# Refining a nanobody against an anti-sigma factor antagonist

The target is an anti-sigma factor antagonist from Actinomycetes: MSDPDPDPVLTVTAERHPAGPTLITLSGELDFATVADLHDVIADTQFTAVGVVIDLTGVLYCDSAGITELVTASQQARKAGSPLVLAGLSDNLRRVFGIAGLHAIFSSYPTVDLAVGSL

The starting design is a nanobody: ELQLVESGGGLVQAGGSLTVSCAASGDLSGAIFMGWSRQAPGKERELVAEIIGESYIYYADTVKGRFTISRDNAKNTLYLQMNSLKPEDTAMYYCAALTLDEDFNPEMHWGQGTQVTVSG

Modelled complex:
């Protein structure tokens, strides 16, 4: 029997925010080992004109696999005519986004309330 | 057309050192994220180290202080210098790069891996 699975490194949840948008909340590390959990939630998400907020407040680190999934989700949203915005980027993740040029394609807000308000 | 080929793996005794290399054939321009992941038998693949841009570097806690990632753009090569190796570092080591085109379409590129086995 292989080693038991470790505790979840990433938690991903989705809910309808009372203001209308879908709110996808991540907590932990978004990386190669965990990105499938986000992918599965995105695959179940309907992209509508009301919009989607991805709350990254609880994300400690995001590697290239995580970045790929976020960019792919943004492209899916754009094709569906759905706004997709980010909330709660840490200082480290904001720096990574800056180096990667991702601020050009993502609108991000300090809080979920502000991100929802932008929609 | 970006292809990544790892080399330098092998058998090394605990406490020893080894450098693995990742040579790119093709254009590395636009490869903003480059890194090393590893997969031990029966475990999920995990990130070991990553360079973002020229100098922003991440290390997994399990290798911090022992491993050094570096990038030589003139040689189109990424390196992982591994010191103070432990048996738990035994894994297949994979090189990866993320490119974004001018429309921000992402593409992950992976090598075939190089085996590092730490005995002892």
């Amino acid at each position: 029997m292989s080693d038991p699975d470790p505790d979840p490194v990433l938690t991903v949840t989705a809910e309808r925010h009372p203001a209308g948008p879908t709110l996808i909340t991540l907590s932990g590390e978004l990386d190669f080992a965990t990105v499938a959990d986000l992918h599965d939630v995105i695959a179940d998400t309907q992209f509508t004109a009301v919009g989607v907020v991805i709350d990254l407040t609880g994300v400690l680190y995001c590697d290239s696999a995580g970045i790929t999934e976020l960019v792919t989700a943004s492209q899916q949203a754009r094709k569906a005519g759905s706004p997709l915005v980010l909330a709660g980027l840490s200082d480290n993740l904001r720096r990574v986004f800056g180096i990667a040029g991702l601020h050009a394609i993502f609108s991000s807000y300090p809080t979920v309330d502000l991100a929802v308000g932008s929609l | 057309e970006l292809q990544l080929v790892e080399s330098g793996g092998g058998l090394v005794q605990a406490g020893g050192s080894l450098t693995v290399s990742c040579a790119a054939s093709g254009d590395l321009s636009g490869a903003i994220f480059m890194g090393w992941s590893r997969q031990a038998p029966g475990k999920e693949r995990e990130l070991v180290a990553e360079i973002i841009g020229e100098s922003y570097i991440y290390y997994a806690d399990t290798v911090k202080g022992r491993f050094t990632i570096s990038r030589d753009n003139a040689k189109n090569t990424l390196y992982l210098q591994m010191n103070s190796l432990k048996p738990e570092d035994t894994a297949m080591y994979y090189c990866a790069a993320l490119t974004l085109d001018e429309d921000f379409n992402p593409e992950m590129h992976w090598g075939q891996g190089t085996q590092v086995t730490v005995s002892g």

All structures and effects on binding described here are computed, not measured in a laboratory. Residues are numbered sequentially along each chain, without an antibody numbering scheme.

The starting design uses all three binding loops. In CDR1, I32 and F33 lie against a largely hydrophobic target patch that includes I67, V96, I99 and A100. In CDR2, I52 and Y56 share that patch, while E50 hydrogen-bonds to target Y61 and S64. CDR3 follows the target helix from S64 to Q75, and framework residues R45 and W110 meet target F32. This design is the first lead, and each new design is made from the current lead and compared with it.

1. The changes are I32K, Y56F and M108S. Originally, I32 touches target I99 and A100, Y56 touches target R95, V96 and I99, and M108 meets target S64. In a word, the prediction is neutral, so the starting design stays. K32 keeps target A100, F56 trades target I99 for Y61 and N92, and S108 only grazes target T68. Gains and losses may cancel.

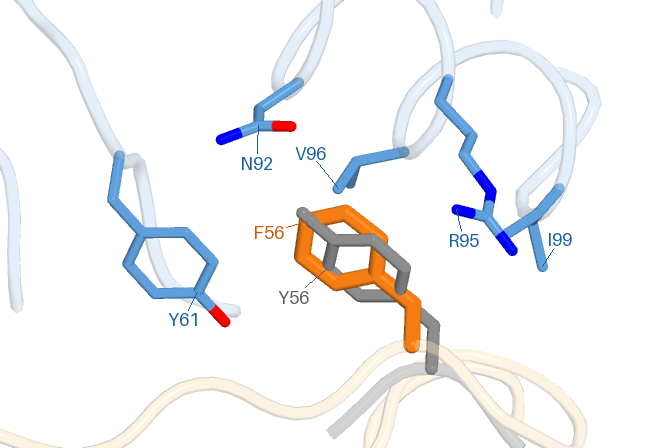
Y56F beside target Y61, N92, R95, V96 and I99, with the old side chain gray, the new one orange and target residues blue. Dashes in these pictures mark polar contacts in a single prediction; some don't hold up in repeat predictions, and the text doesn't count them.

2. This design combines I52V, Y58R, L100I and M108L. Beforehand, I52 touches target V96 and I99, Y58 meets target Y61, L100 brushes target A100 and L102, and M108 meets target S64. The predicted outcome is a gain of affinity, and this becomes the current lead. V52 adds target A100, R58 hydrogen-bonds to the backbone of target C62, I100 settles against target V71 and I105, and L108 meets target A65. A closer hydrophobic fit and the new bond plausibly help, though no single change can be credited.

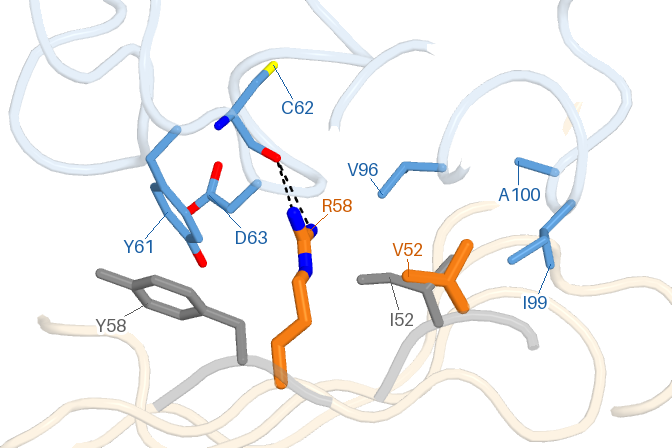
I52V and Y58R with target Y61, C62, V96, I99 and A100.

3. Next come G30S, F33I and M34V. Of the old residues, only F33 has steady contacts, with target S64, I67, V96 and A100. Predicted affinity for the target improves, and all three changes join the current lead. I33 keeps only target S64, while S30 and V34 stay off the interface. Binder R58 gains target V96 and L108 gains target S64, so removing the ring may let other residues settle closer.

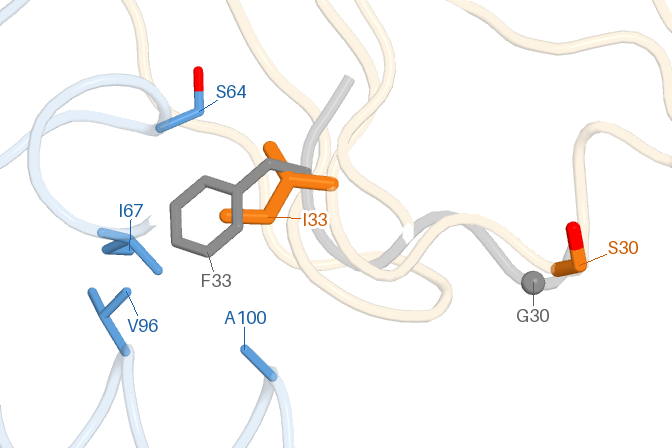
F33I and G30S with target S64, I67, V96 and A100.

4. The changes are I32V, L98S and N105Q. L98 rests on target I67 and T68, whereas I32 merely skims target A100 and L102, and N105 skims target Q75 and K79. The prediction, in short, is far worse, and the lead stays. The nanobody sits differently, with V32 on target V96, I99 and A100, S98 hardly reaching target S64, and Q105 free. Serine may leave the hydrophobic side of the helix poorly covered.

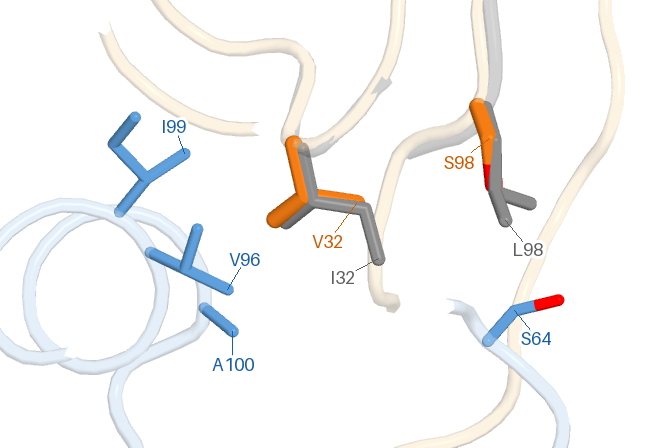
I32V and L98S near target S64, V96, I99 and A100, with the old binder laid onto the new pose.

5. E54P and T99E replace two residues that lack steady target contacts. The predicted outcome is essentially unchanged affinity, and neither is kept. P54 just brushes target I99, and E99 finds no partner. These positions probably tolerate the changes because they lie outside the main contact surface.

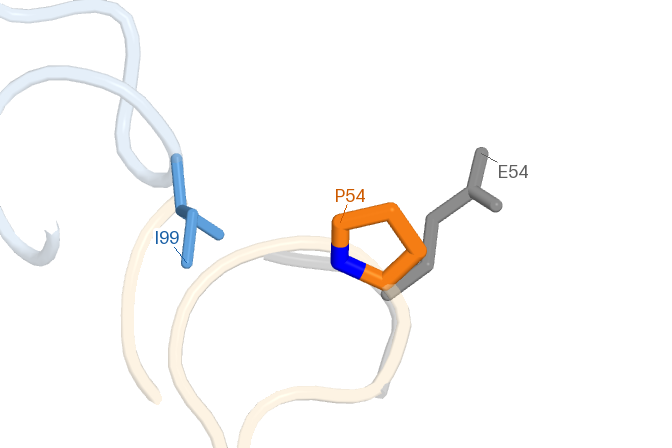
E54P beside target I99.

6. This design pairs Y56F with I100V. In the current lead, Y56 touches target I99, and I100 touches target V71 and I105. Modelled affinity worsens sharply, so both are dropped. F56 contacts target R95, V96 and I99, but V100 keeps only a faint contact with target I105. Since Y56F was part of a neutral set in design 1, the shorter side chain at 100 is the likelier cause, although the backgrounds differ.

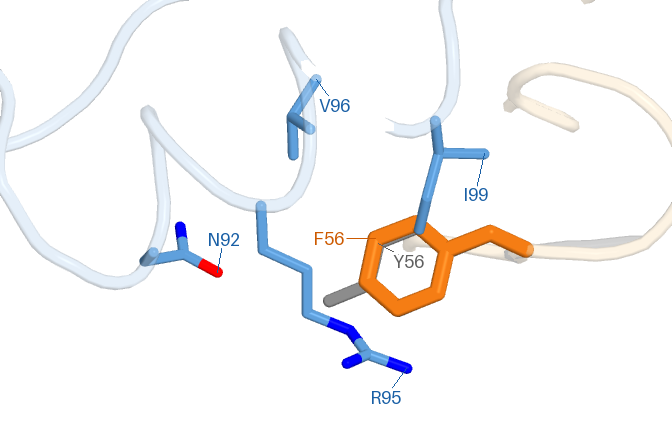
Y56F with target N92, R95, V96 and I99.

7. Here the changes are Y56D, T99Q and F104G. Y56 touches target I99, T99 has no steady partner, and F104 lies against target Q75, R78 and I105. Summed up, the prediction is much worse, and the lead holds. D56 forms a salt bridge with target R95, while G104 offers only a backbone hydrogen bond to target Q75. These polar contacts apparently cannot make up for two lost aromatic rings.

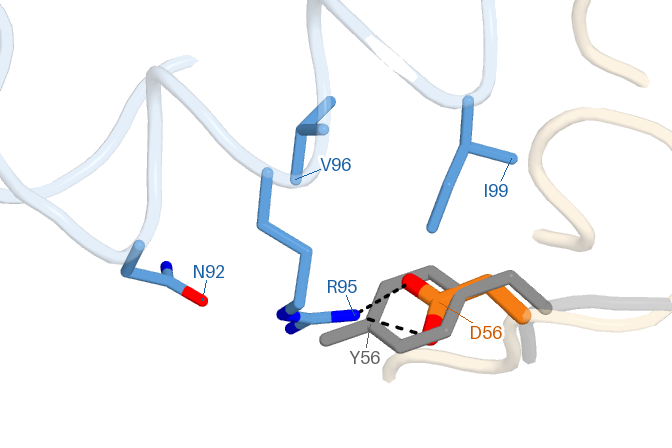
Y56D with target N92, R95, V96 and I99.

8. This design carries V52A, Y56A and N105D. V52 covers target V96, I99 and A100, Y56 shares target I99, and N105 skims target Q75 and K79. The predicted outcome is a large loss of affinity, and the set is discarded. The nanobody cannot be placed reliably, so its new contacts are unknown. Two alanines may be too small to cover the patch around target I99.

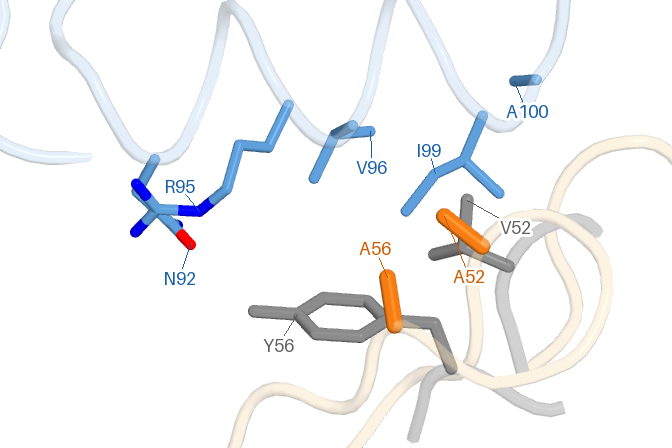
V52A and Y56A with target R95, V96, I99 and A100.

9. The changes are R58H, F104G and L108R. R58 bonds to the backbone of target C62 and touches target V96, F104 meets target Q75, R78 and I105, and L108 covers target S64 and A65. Computed affinity falls steeply, leaving the lead in place. H58 rests on target Y61 without the backbone bond, and G104 and R108 make only glancing contacts. Any of these three losses could be responsible.

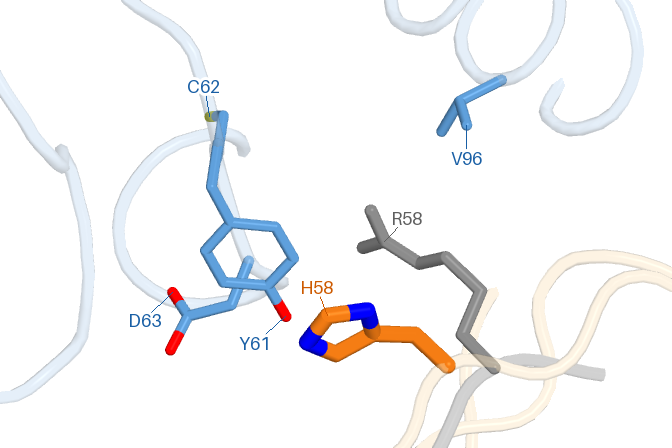
R58H with target Y61, C62, D63 and V96.

10. Next are R58Y, L98F and D103A. R58 engages target C62 and V96, L98 rests on target I67 and T68, and the backbone of D103 hydrogen-bonds to target Q75. Put briefly, the prediction is far worse, and nothing carries forward. No dependable arrangement emerges. Phenylalanine might crowd the helix, and tyrosine did not make the C62 bond in the starting design.

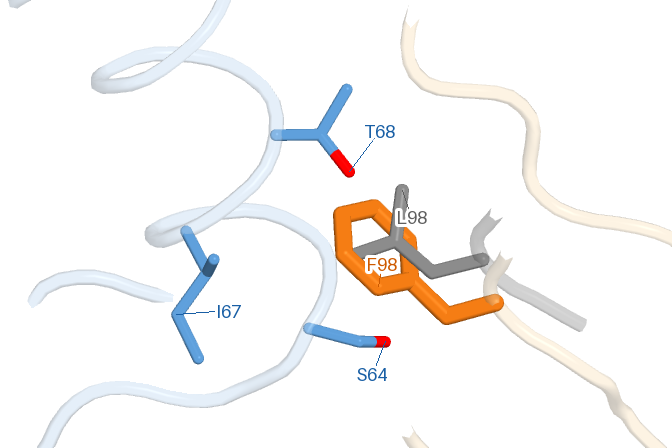
L98F with target S64, I67 and T68.

11. This design combines V52P, Y56L, F104L and P106M. V52 and Y56 sit around target I99, F104 meets target Q75, R78 and I105, and P106 nestles against target T68, V71 and T72. The expected outcome is a large loss of affinity, so the lead stays. The binding geometry is too uncertain to read. All four replacements are nonpolar, which suggests that shape matters as well as hydrophobicity.

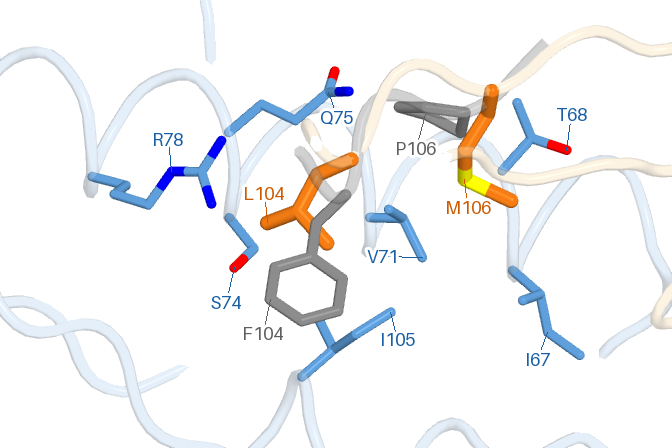
F104L and P106M with target T68, V71, Q75, R78 and I105.

12. The changes are D103S, F104D and L108S. D103 bonds through its backbone to target Q75, F104 touches target Q75, R78 and I105, and L108 covers target S64 and A65. Predicted affinity worsens, and the lead is retained. D104 forms a salt bridge with target R78 and a backbone bond to target Q75, and still touches target I105. Both serines make scant contact, however, and binder L98 loses target I67. The lost nonpolar contact probably outweighs the new charge pair.

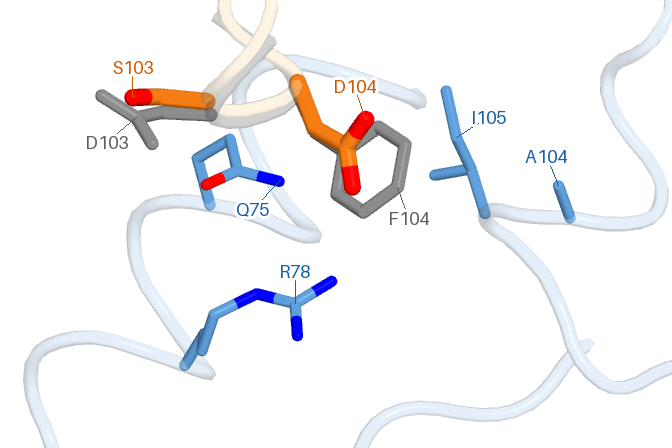
F104D and D103S with target Q75, R78, A104 and I105.

13. This design pairs E50S with V52L. E50 only grazes target S64 in the current lead, while V52 covers target V96, I99 and A100. The computed verdict is much worse, and neither change is kept. Without a trustworthy placement, contacts cannot explain the result. Leucine may fit poorly where the beta-branched valine and isoleucine are accepted, or E50 may matter more than its contact suggests.

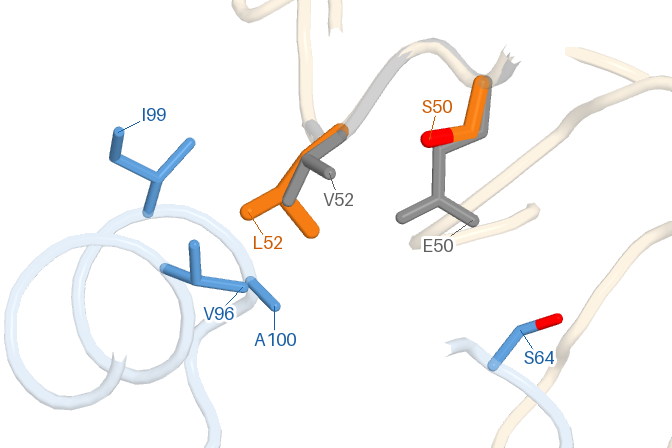
V52L and E50S laid onto the earlier pose, near target S64, V96, I99 and A100.

14. Here the changes are E50H, Y56W, D103H and P106Y. E50 grazes target S64, Y56 touches target I99, D103 bonds to target Q75, and P106 sits on target T68, V71 and T72. The predicted outcome is a severe loss of affinity, and the lead stands. The complex has no well-defined arrangement. Bulky rings may be hard to accommodate, particularly where proline lies close against the helix.

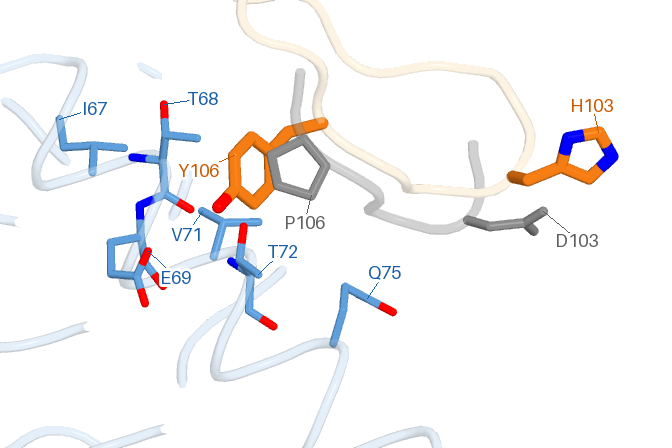
P106Y and D103H laid onto the earlier pose, near target T68, V71, T72 and Q75.

15. This design carries I32F, Y56F and N105G. I32 skims target A100 and L102, Y56 touches target I99, and N105 skims target Q75 and K79. Modelled affinity drops greatly, and the changes are set aside. The new contacts cannot be assigned with confidence. Added bulk at 32 or a more flexible CDR3 could be to blame, and a cost from Y56F cannot be excluded.

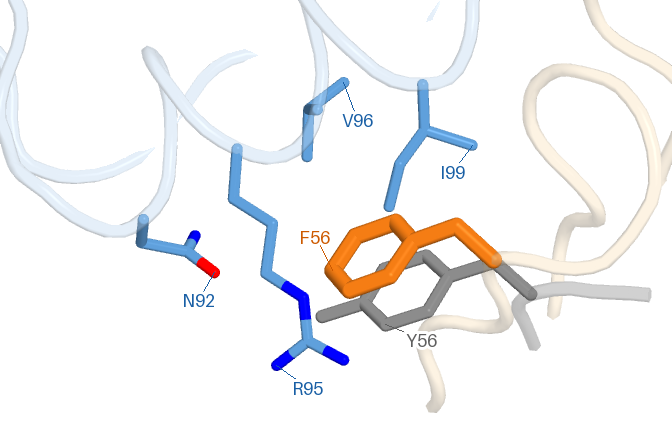
Y56F near target N92, R95, V96 and I99.

16. The changes are G53I, R58I, F104D and P106T. G53 brushes target I99, R58 engages target C62 and V96, F104 meets target Q75, R78 and I105, and P106 rests on target T68, V71 and T72. In short, the prediction is far worse, and the lead remains. No convincing binding mode appears, perhaps because three well-seated side chains are replaced at once.

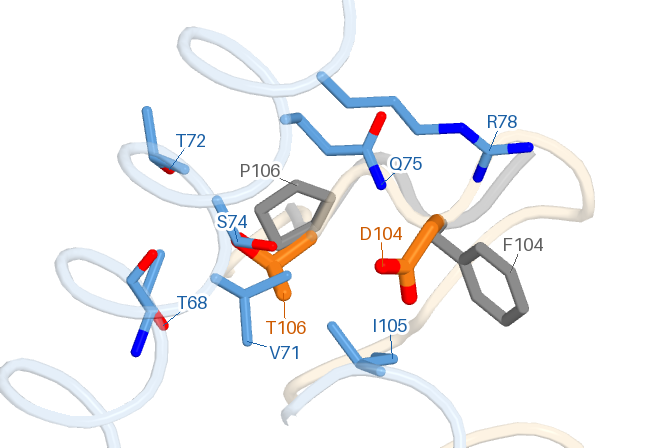
F104D and P106T laid onto the earlier pose, near target T68, V71, T72, R78 and I105.

17. T99Q and E107S alter two CDR3 residues with no steady target contact. The predicted outcome is a gain of affinity, and this becomes the current lead. Neither new residue engages the target, although binder F104 gains target A104. The contacts explain little here. The loop may sit more favorably, or shedding a negative charge may suit a target that is acidic overall.

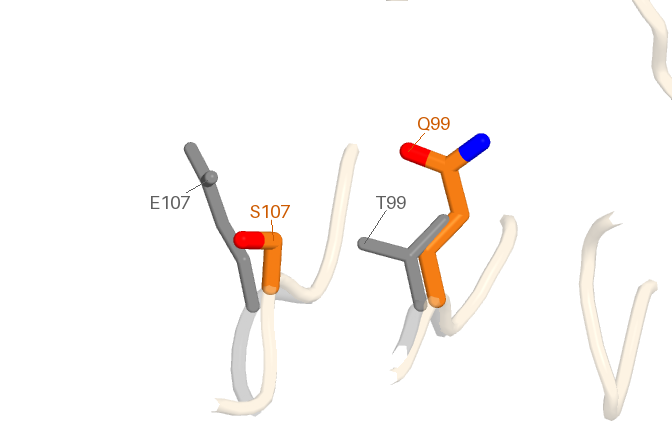
T99Q and E107S, with no target residue close enough to be drawn.

18. This design combines I32F, L98H, D103Q and F104Y. I32 skims target A100 and L102, L98 rests on target S64 and I67, D103 brushes target Q75 and R78, and F104 covers target A104 and I105. Predicted affinity worsens greatly, so the lead is unchanged. Binder F32 reaches target I67, but H98 only grazes target S64, Q103 loses contact, and Y104 keeps only target I105. More polar side chains at 98 and 104 may suit these surfaces poorly.

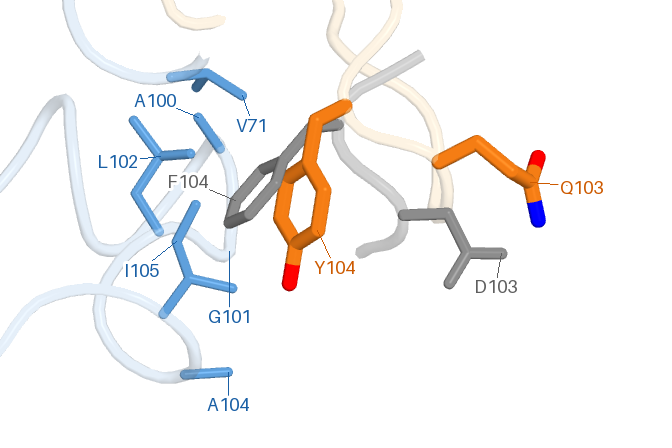
F104Y and D103Q near target V71, A104 and I105, with the old binder laid onto the new pose.

The best overall is design 17, which has a confidently modelled interface and is predicted to bind far better than the start. It carries G30S, F33I, M34V, I52V, Y58R, T99Q, L100I, E107S and M108L.

Its sequence is: ELQLVESGGGLVQAGGSLTVSCAASGDLSSAIIVGWSRQAPGKERELVAEIVGESYIRYADTVKGRFTISRDNAKNTLYLQMNSLKPEDTAMYYCAALQIDEDFNPSLHWGQGTQVTVSG

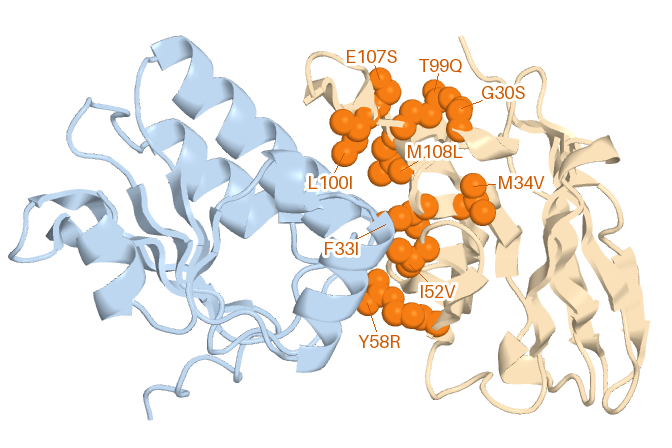
The whole final complex, with the target pale blue, the binder pale orange and side chains that differ from the start as orange spheres.

The predictions favor a binder that covers two neighboring helical surfaces with closely fitting, mostly nonpolar side chains. On one, binder V52 and aromatic Y56 cover target V96 and I99, with Y56 also hydrogen-bonding to target N92. On the other, aliphatic L98, I100 and L108 and compact P106 follow the target from S64 to T72, while I100 and the ring of F104 reach target I105. Around this core, the favored design has R58 donating a hydrogen bond to the backbone of target C62, I33 beside target S64, and framework R45 and W110 against target F32.

The predictions disfavor sets of changes that shrink the core side chains, make them polar or add bulky rings, even when a salt bridge to target R95 or R78 results. Binder positions without steady contacts, such as 30, 34, 54, 99 and 107, appear to offer more freedom. Because every design changes several residues together, each preference for a single position remains an inference.